The target is a histidine kinase from Methylobacterium, possibly just one domain of it.

Target sequence: MSNVVPLLRPRPAPDAAARATASVVSDLVTIAEQLHDIGARAAFLGRPRGETERTVQMVLDAVTSIERALDTITDGGDYTPF

Starting binder sequence: ADLLRLALDAVRAALSSGEITEETVQATLRAVIRRARASGGVSPSEILIVLRIVLTIFVFPYLRDDDDDDERRRRRRRRRRA

All structures and changes in binding described here were predicted by computation, and none was measured.

## Design 1: E22K, L48S and L55K

Against the target, E22K, L48S and L55K together made for a far worse predicted binder. In the starting design, our first reference, Glu22 rested against the target's Arg41 and Phe44, and Leu48 against its Ala32 and Glu67. Leu55 nestled among the target's His36, Gly39, Ala40, Val56 and Leu60.

The variant could not be placed reliably on the target. A charged lysine seems ill suited to Leu55's largely nonpolar surroundings, but any of the three mutations could have contributed.

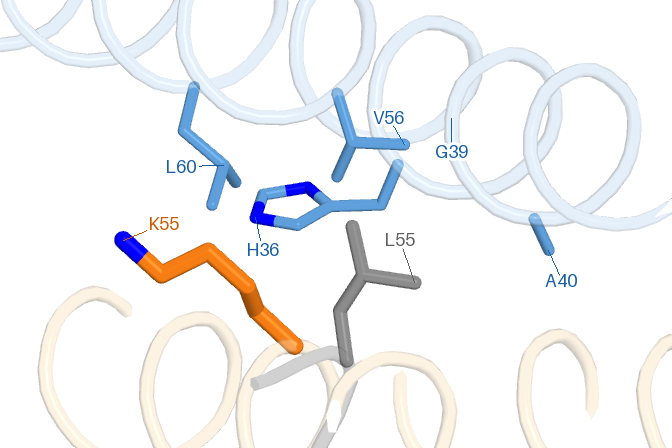
L55K near the target's His36, Gly39, Ala40, Val56 and Leu60, with the variant laid onto the earlier pose (old side chain gray, new one orange, target residues blue). In every panel, a dashed line is a polar contact in that particular model; a bond that most other predictions lack is treated as absent in the text.

## Design 2: R52S

The R52S variant's predicted affinity was far higher than the reference's. Arg52, in the binder's third helix, had lain against the target's Leu60 and made hydrogen bonds to that residue's backbone and to Thr64. Serine gave these up, kept a backbone hydrogen bond to the target's His36, and added a second bond to that histidine.

A small hydroxyl group may fit here more comfortably than a long, charged side chain. This design became the reference.

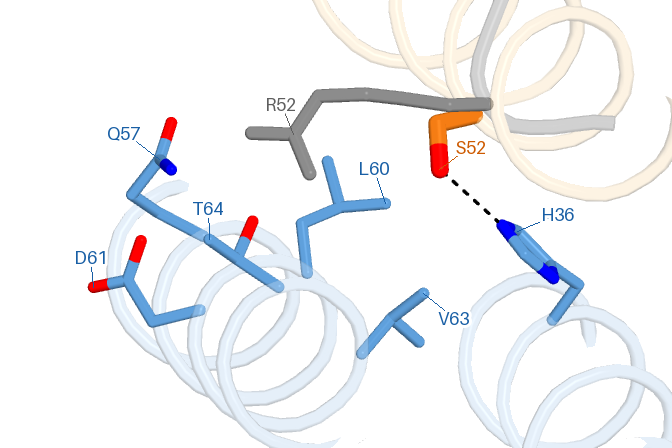
R52S with the target's His36, Gln57, Leu60, Asp61, Val63 and Thr64.

## Design 3: E22A

The E22A variant was expected to bind far worse. Glu22, in the binder's second helix, had leaned on the target's Arg41 and Phe44, and with alanine there was no trustworthy pose. Glutamate probably offers both the length to cover the aromatic ring and a charge that complements the arginine. We kept the reference.

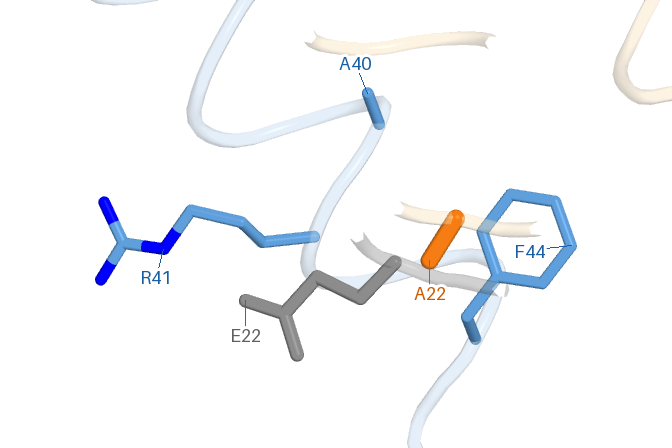
E22A beside the target's Ala40, Arg41 and Phe44.

## Design 4: L29Y and R37E

Our model suggested that L29Y with R37E greatly hindered recognition of the target. In the second helix, Tyr29 sat against the target's His36 as leucine had, and added a hydrogen bond to its backbone. However, the binder's Arg37 had formed a salt bridge with the target's Glu33, and Glu37 found no lasting partner. The binder's Leu51 also lost touch with Glu33.

Putting two acids near each other is a plausible cause, though the bulkier tyrosine cannot be cleared. Neither mutation was kept.

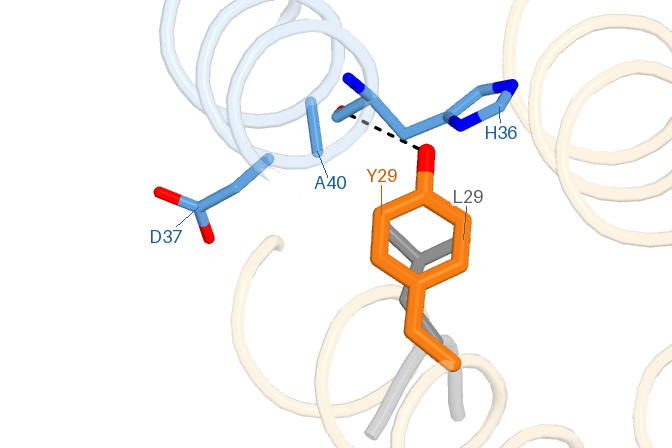
L29Y with the target's His36, Asp37 and Ala40.

## Design 5: Q26L and Y62H

Consider Q26L with Y62H, which improved predicted binding. Gln26, in the second helix, had touched and hydrogen-bonded to the target's Asp37. Leucine traded that bond for broader packing across Asp37, Ala40 and Arg41. In a binder loop, Tyr62 had only grazed the target's Glu53, and histidine grazed both Glu53 and Arg49.

Even charged residues have carbon stems that a leucine can cover, which may explain the gain, although neither mutation was tried alone. The pair went into the new reference.

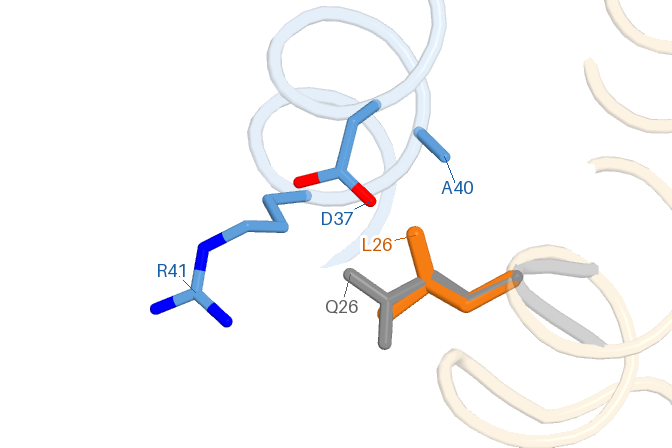
Q26L with the target's Asp37, Ala40 and Arg41.

## Design 6: S52R and R77G

The variant carrying S52R and R77G showed a large loss in computed affinity. Arg52 regained its contacts with the target's Leu60 and Thr64 and added a salt bridge to Glu67, but lost serine's extra bond to His36. Elsewhere, the binder's Leu26 came away from the target's Ala40, while its Leu63 met the target's Thr52 and Glu53.

Position 77, in the fourth helix, had no steady contact either way, though glycine might loosen that helix. The reference stood.

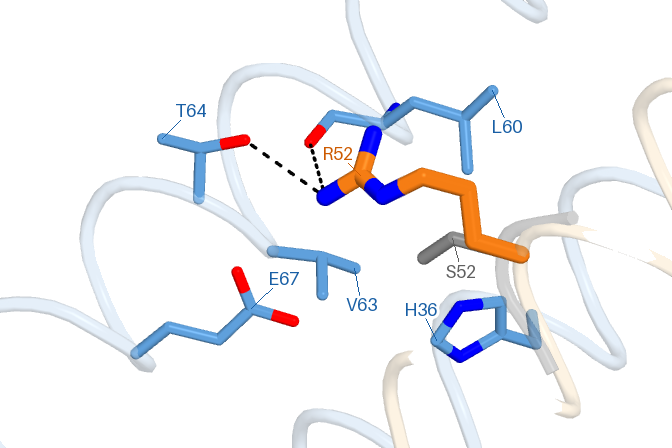
S52R among the target's His36, Leu60, Val63, Thr64 and Glu67.

## Design 7: T24A, S52R and R64D

Combining T24A, S52R and R64D made for a far worse binder in the prediction. Neither Thr24 in the second helix nor Arg64 in a loop had held on to the target, so Ser52 was the only direct anchor replaced. No dependable pose emerged to separate their effects, and all three mutations were dropped.

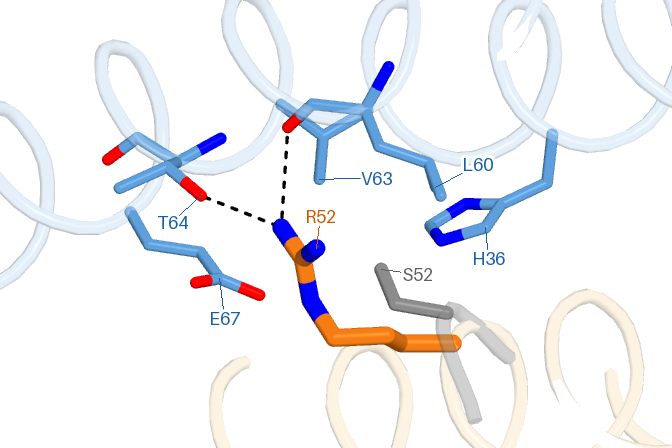
S52R and the target's His36, Leu60, Val63, Thr64 and Glu67.

## Design 8: S45L and S52R

With S45L and S52R, modelled affinity was far lower than the reference's. Ser45 had just brushed the target's Asp71, while Ser52 had bonded to its His36. Two larger side chains on the third helix might have hampered docking, but the pose was too uncertain to tell. The reference was unchanged.

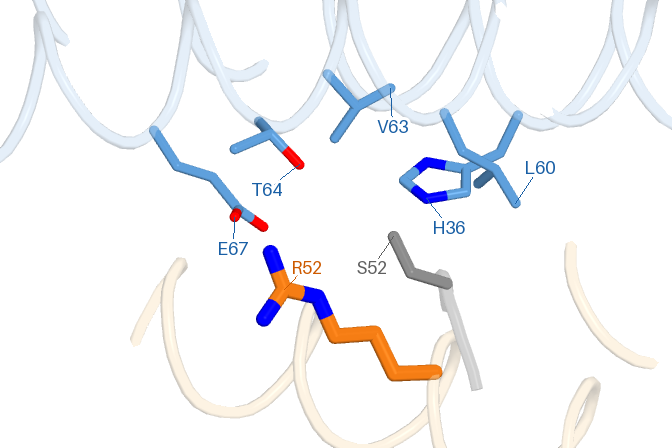
S52R near the target's His36, Leu60, Val63, Thr64 and Glu67, with the variant laid onto the earlier pose.

## Design 9: S52R

The variant with S52R alone was predicted to bind worse. Arginine again reached the target's Leu60, Thr64 and Glu67, at the price of the second hydrogen bond to His36. More contacts need not mean a better fit: immobilizing a flexible arginine and stripping away its water may cost more than they repay.

Serine stayed. The loss was smaller than in designs 6 to 8, suggesting that the accompanying mutations had added to the damage there.

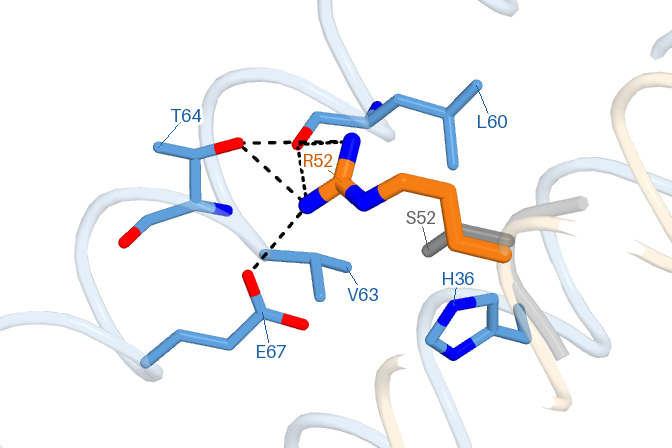
S52R shown with the target's His36, Leu60, Val63, Thr64 and Glu67.

## Design 10: R5E, I20V and P44D

The model suggested that R5E, I20V and P44D together enhanced recognition. Position 5, in the first helix, still had no steady contact. Val20, in a loop, skimmed the target's Phe44 as isoleucine had, and Asp44 rested on the target's Val29 as proline had.

These contacts did not explain the gain. Aspartate often stabilizes the start of a helix and might do so at position 44, but that is conjecture. All three mutations entered the reference.

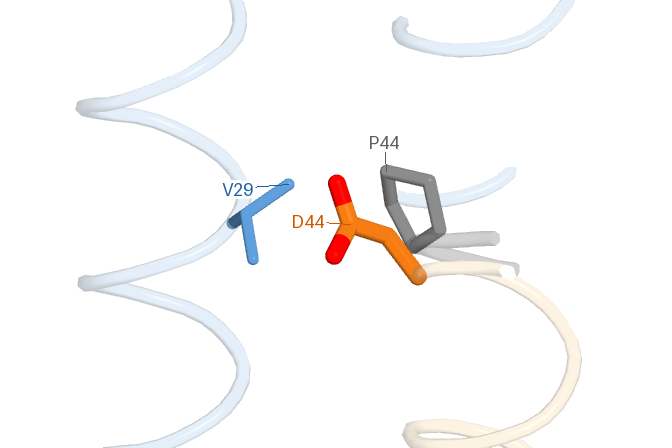
P44D next to the target's Val29.

## Design 11: S52R

On this new background, S52R worsened predicted binding. Arginine again exchanged the extra bond to the target's His36 for contacts with Leu60, Thr64 and Glu67, and the binder's Leu48 slipped off the target's Glu33. The preference for serine had survived changes elsewhere, so Ser52 remained.

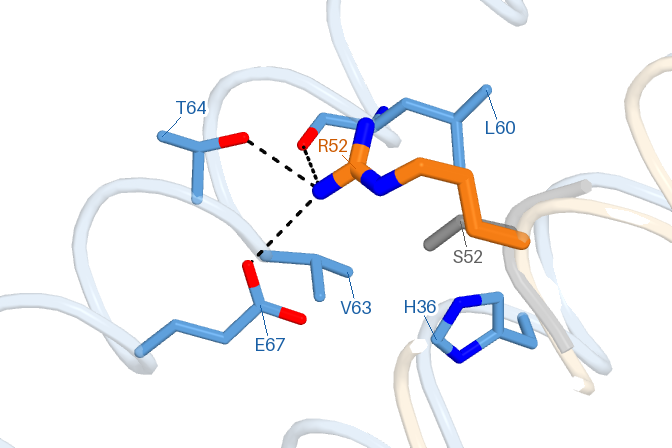
S52R alongside the target's His36, Leu60, Val63, Thr64 and Glu67.

## Design 12: A13R

Variant A13R showed essentially no change in computed affinity. Neither alanine nor arginine at this first-helix position engaged the target consistently, which probably explains why the added bulk and charge mattered so little. The mutation was not carried forward.

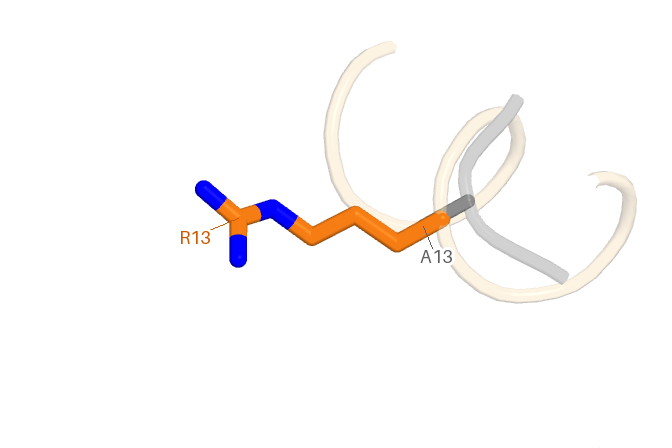
A13R, with no target residue close enough to be drawn.

## Design 13: L3A, R37K and S52R

Together, L3A, R37K and S52R made for a far worse predicted binder. The pose shifted. Lys37 only brushed the target's Glu33 and His36, without arginine's salt bridge, and Arg52 left His36 for faint contact with Gln57 and Leu60. The binder's Val25, Leu48 and Leu55 lost the target's Ala40, Glu67 and Gly39, respectively.

Position 3 had no steady target contact, though shortening its leucine might disturb the binder's own packing. No single mutation could be blamed, and none was kept.

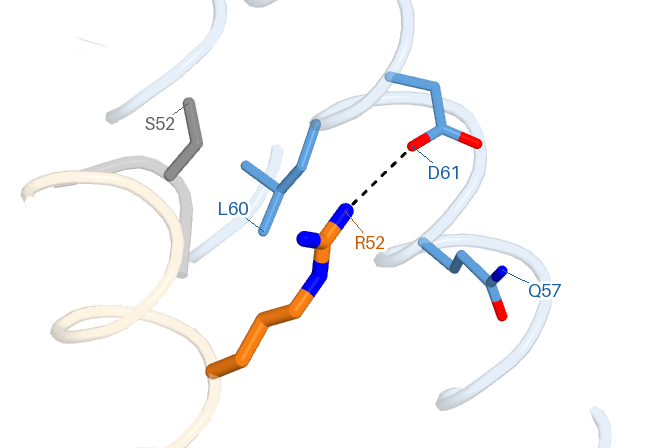
S52R with the target's Gln57, Leu60 and Asp61, with the old binder laid onto the new pose.

## Design 14: A36S and T56V

With A36S and T56V, predicted affinity fell far below the reference's, and no convincing pose was found. The binder's Ala36 had made no lasting target contact, and its Thr56 had merely grazed the target's Leu60. Such light contacts did not account for the loss, though the mutations may have upset the second and third helices. Both were discarded.

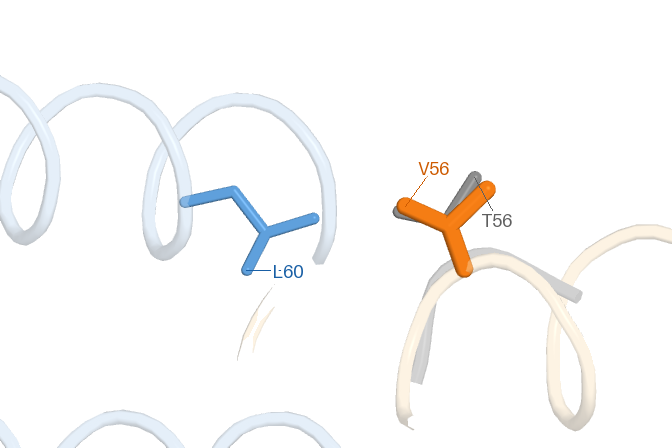
T56V near the target's Leu60.

## Design 15: F60K

The F60K variant was expected to bind far worse. Phe60, in the loop after the binder's third helix, had lain against the target's Glu53 and Gln57. Lysine made no steady contact, despite the nearby acid. This polar patch apparently favored a broad, flat ring over a flexible positive charge, so Phe60 stayed.

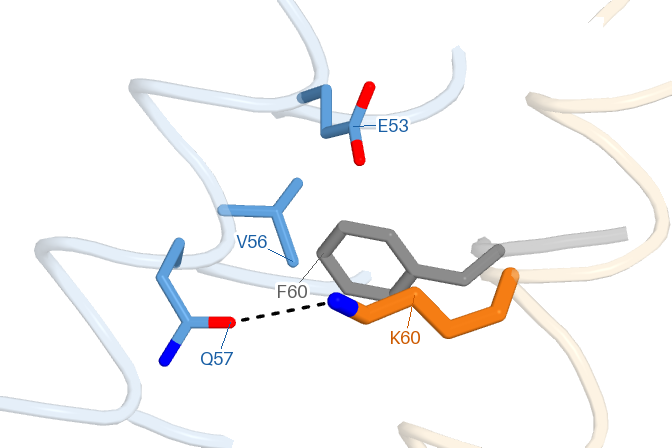
F60K with the target's Glu53, Val56 and Gln57.

## Design 16: R37K and S45L

The model suggested that R37K with S45L left recognition about the same. Lys37 preserved the salt bridge to the target's Glu33. Ser45 had no steady contact in this reference, whereas leucine settled against the target's Glu67 and Leu70. Either both mutations were nearly neutral or their effects cancelled, and the reference stood.

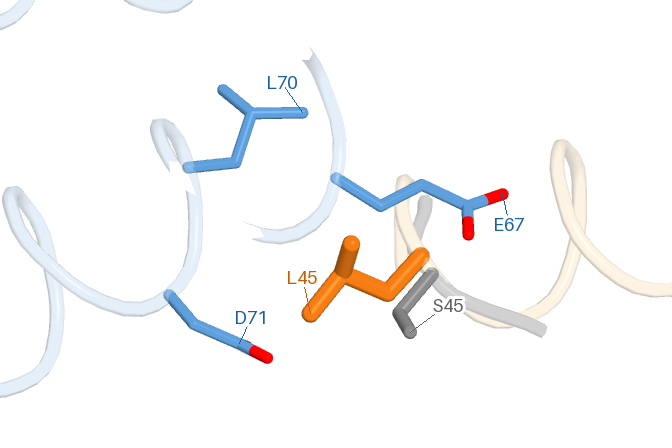
S45L with the target's Glu67, Leu70 and Asp71.

## What this target wants

The best binder was design 10, carrying R5E, I20V, Q26L, P44D, R52S and Y62H. It was predicted to bind far better than the starting design, with a confidently modelled interface.

Final sequence: ADLLELALDAVRAALSSGEVTEETVLATLRAVIRRARASGGVSDSEILIVLSIVLTIFVFPHLRDDDDDDERRRRRRRRRRA

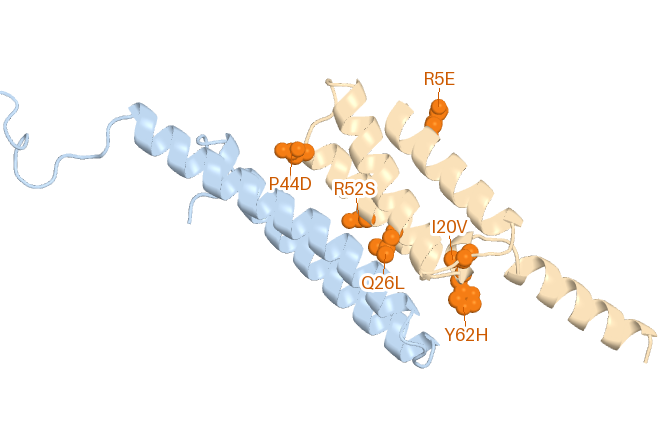
The final complex, with the target pale blue, the binder pale orange and side chains that differ from the start as orange spheres.

The predictions favor nonpolar side chains on the binder's second and third helices. Val25, Leu26, Leu29 and Ile33 covered the target's helix from Glu33 to Phe44, while Leu48, Leu51, Leu55 and Val59 spanned that helix and its neighbor. Most were never changed individually, so their case rests mainly on the modelled structure.

The clearest predicted preferences were for a small serine at binder position 52, bonding to the target's His36; glutamate at 22, against its Arg41 and Phe44; and phenylalanine at 60, over its Glu53 and Gln57. A positive charge at binder position 37 appeared to suit the target's Glu33, and the binder's Arg30 likewise paired with the target's Asp37.

The predictions argue against arginine at 52, alanine at 22 and lysine at 60. Less firmly, because these came only in combinations, they also disfavor an acid at 37 and polar replacements for Leu48 and Leu55.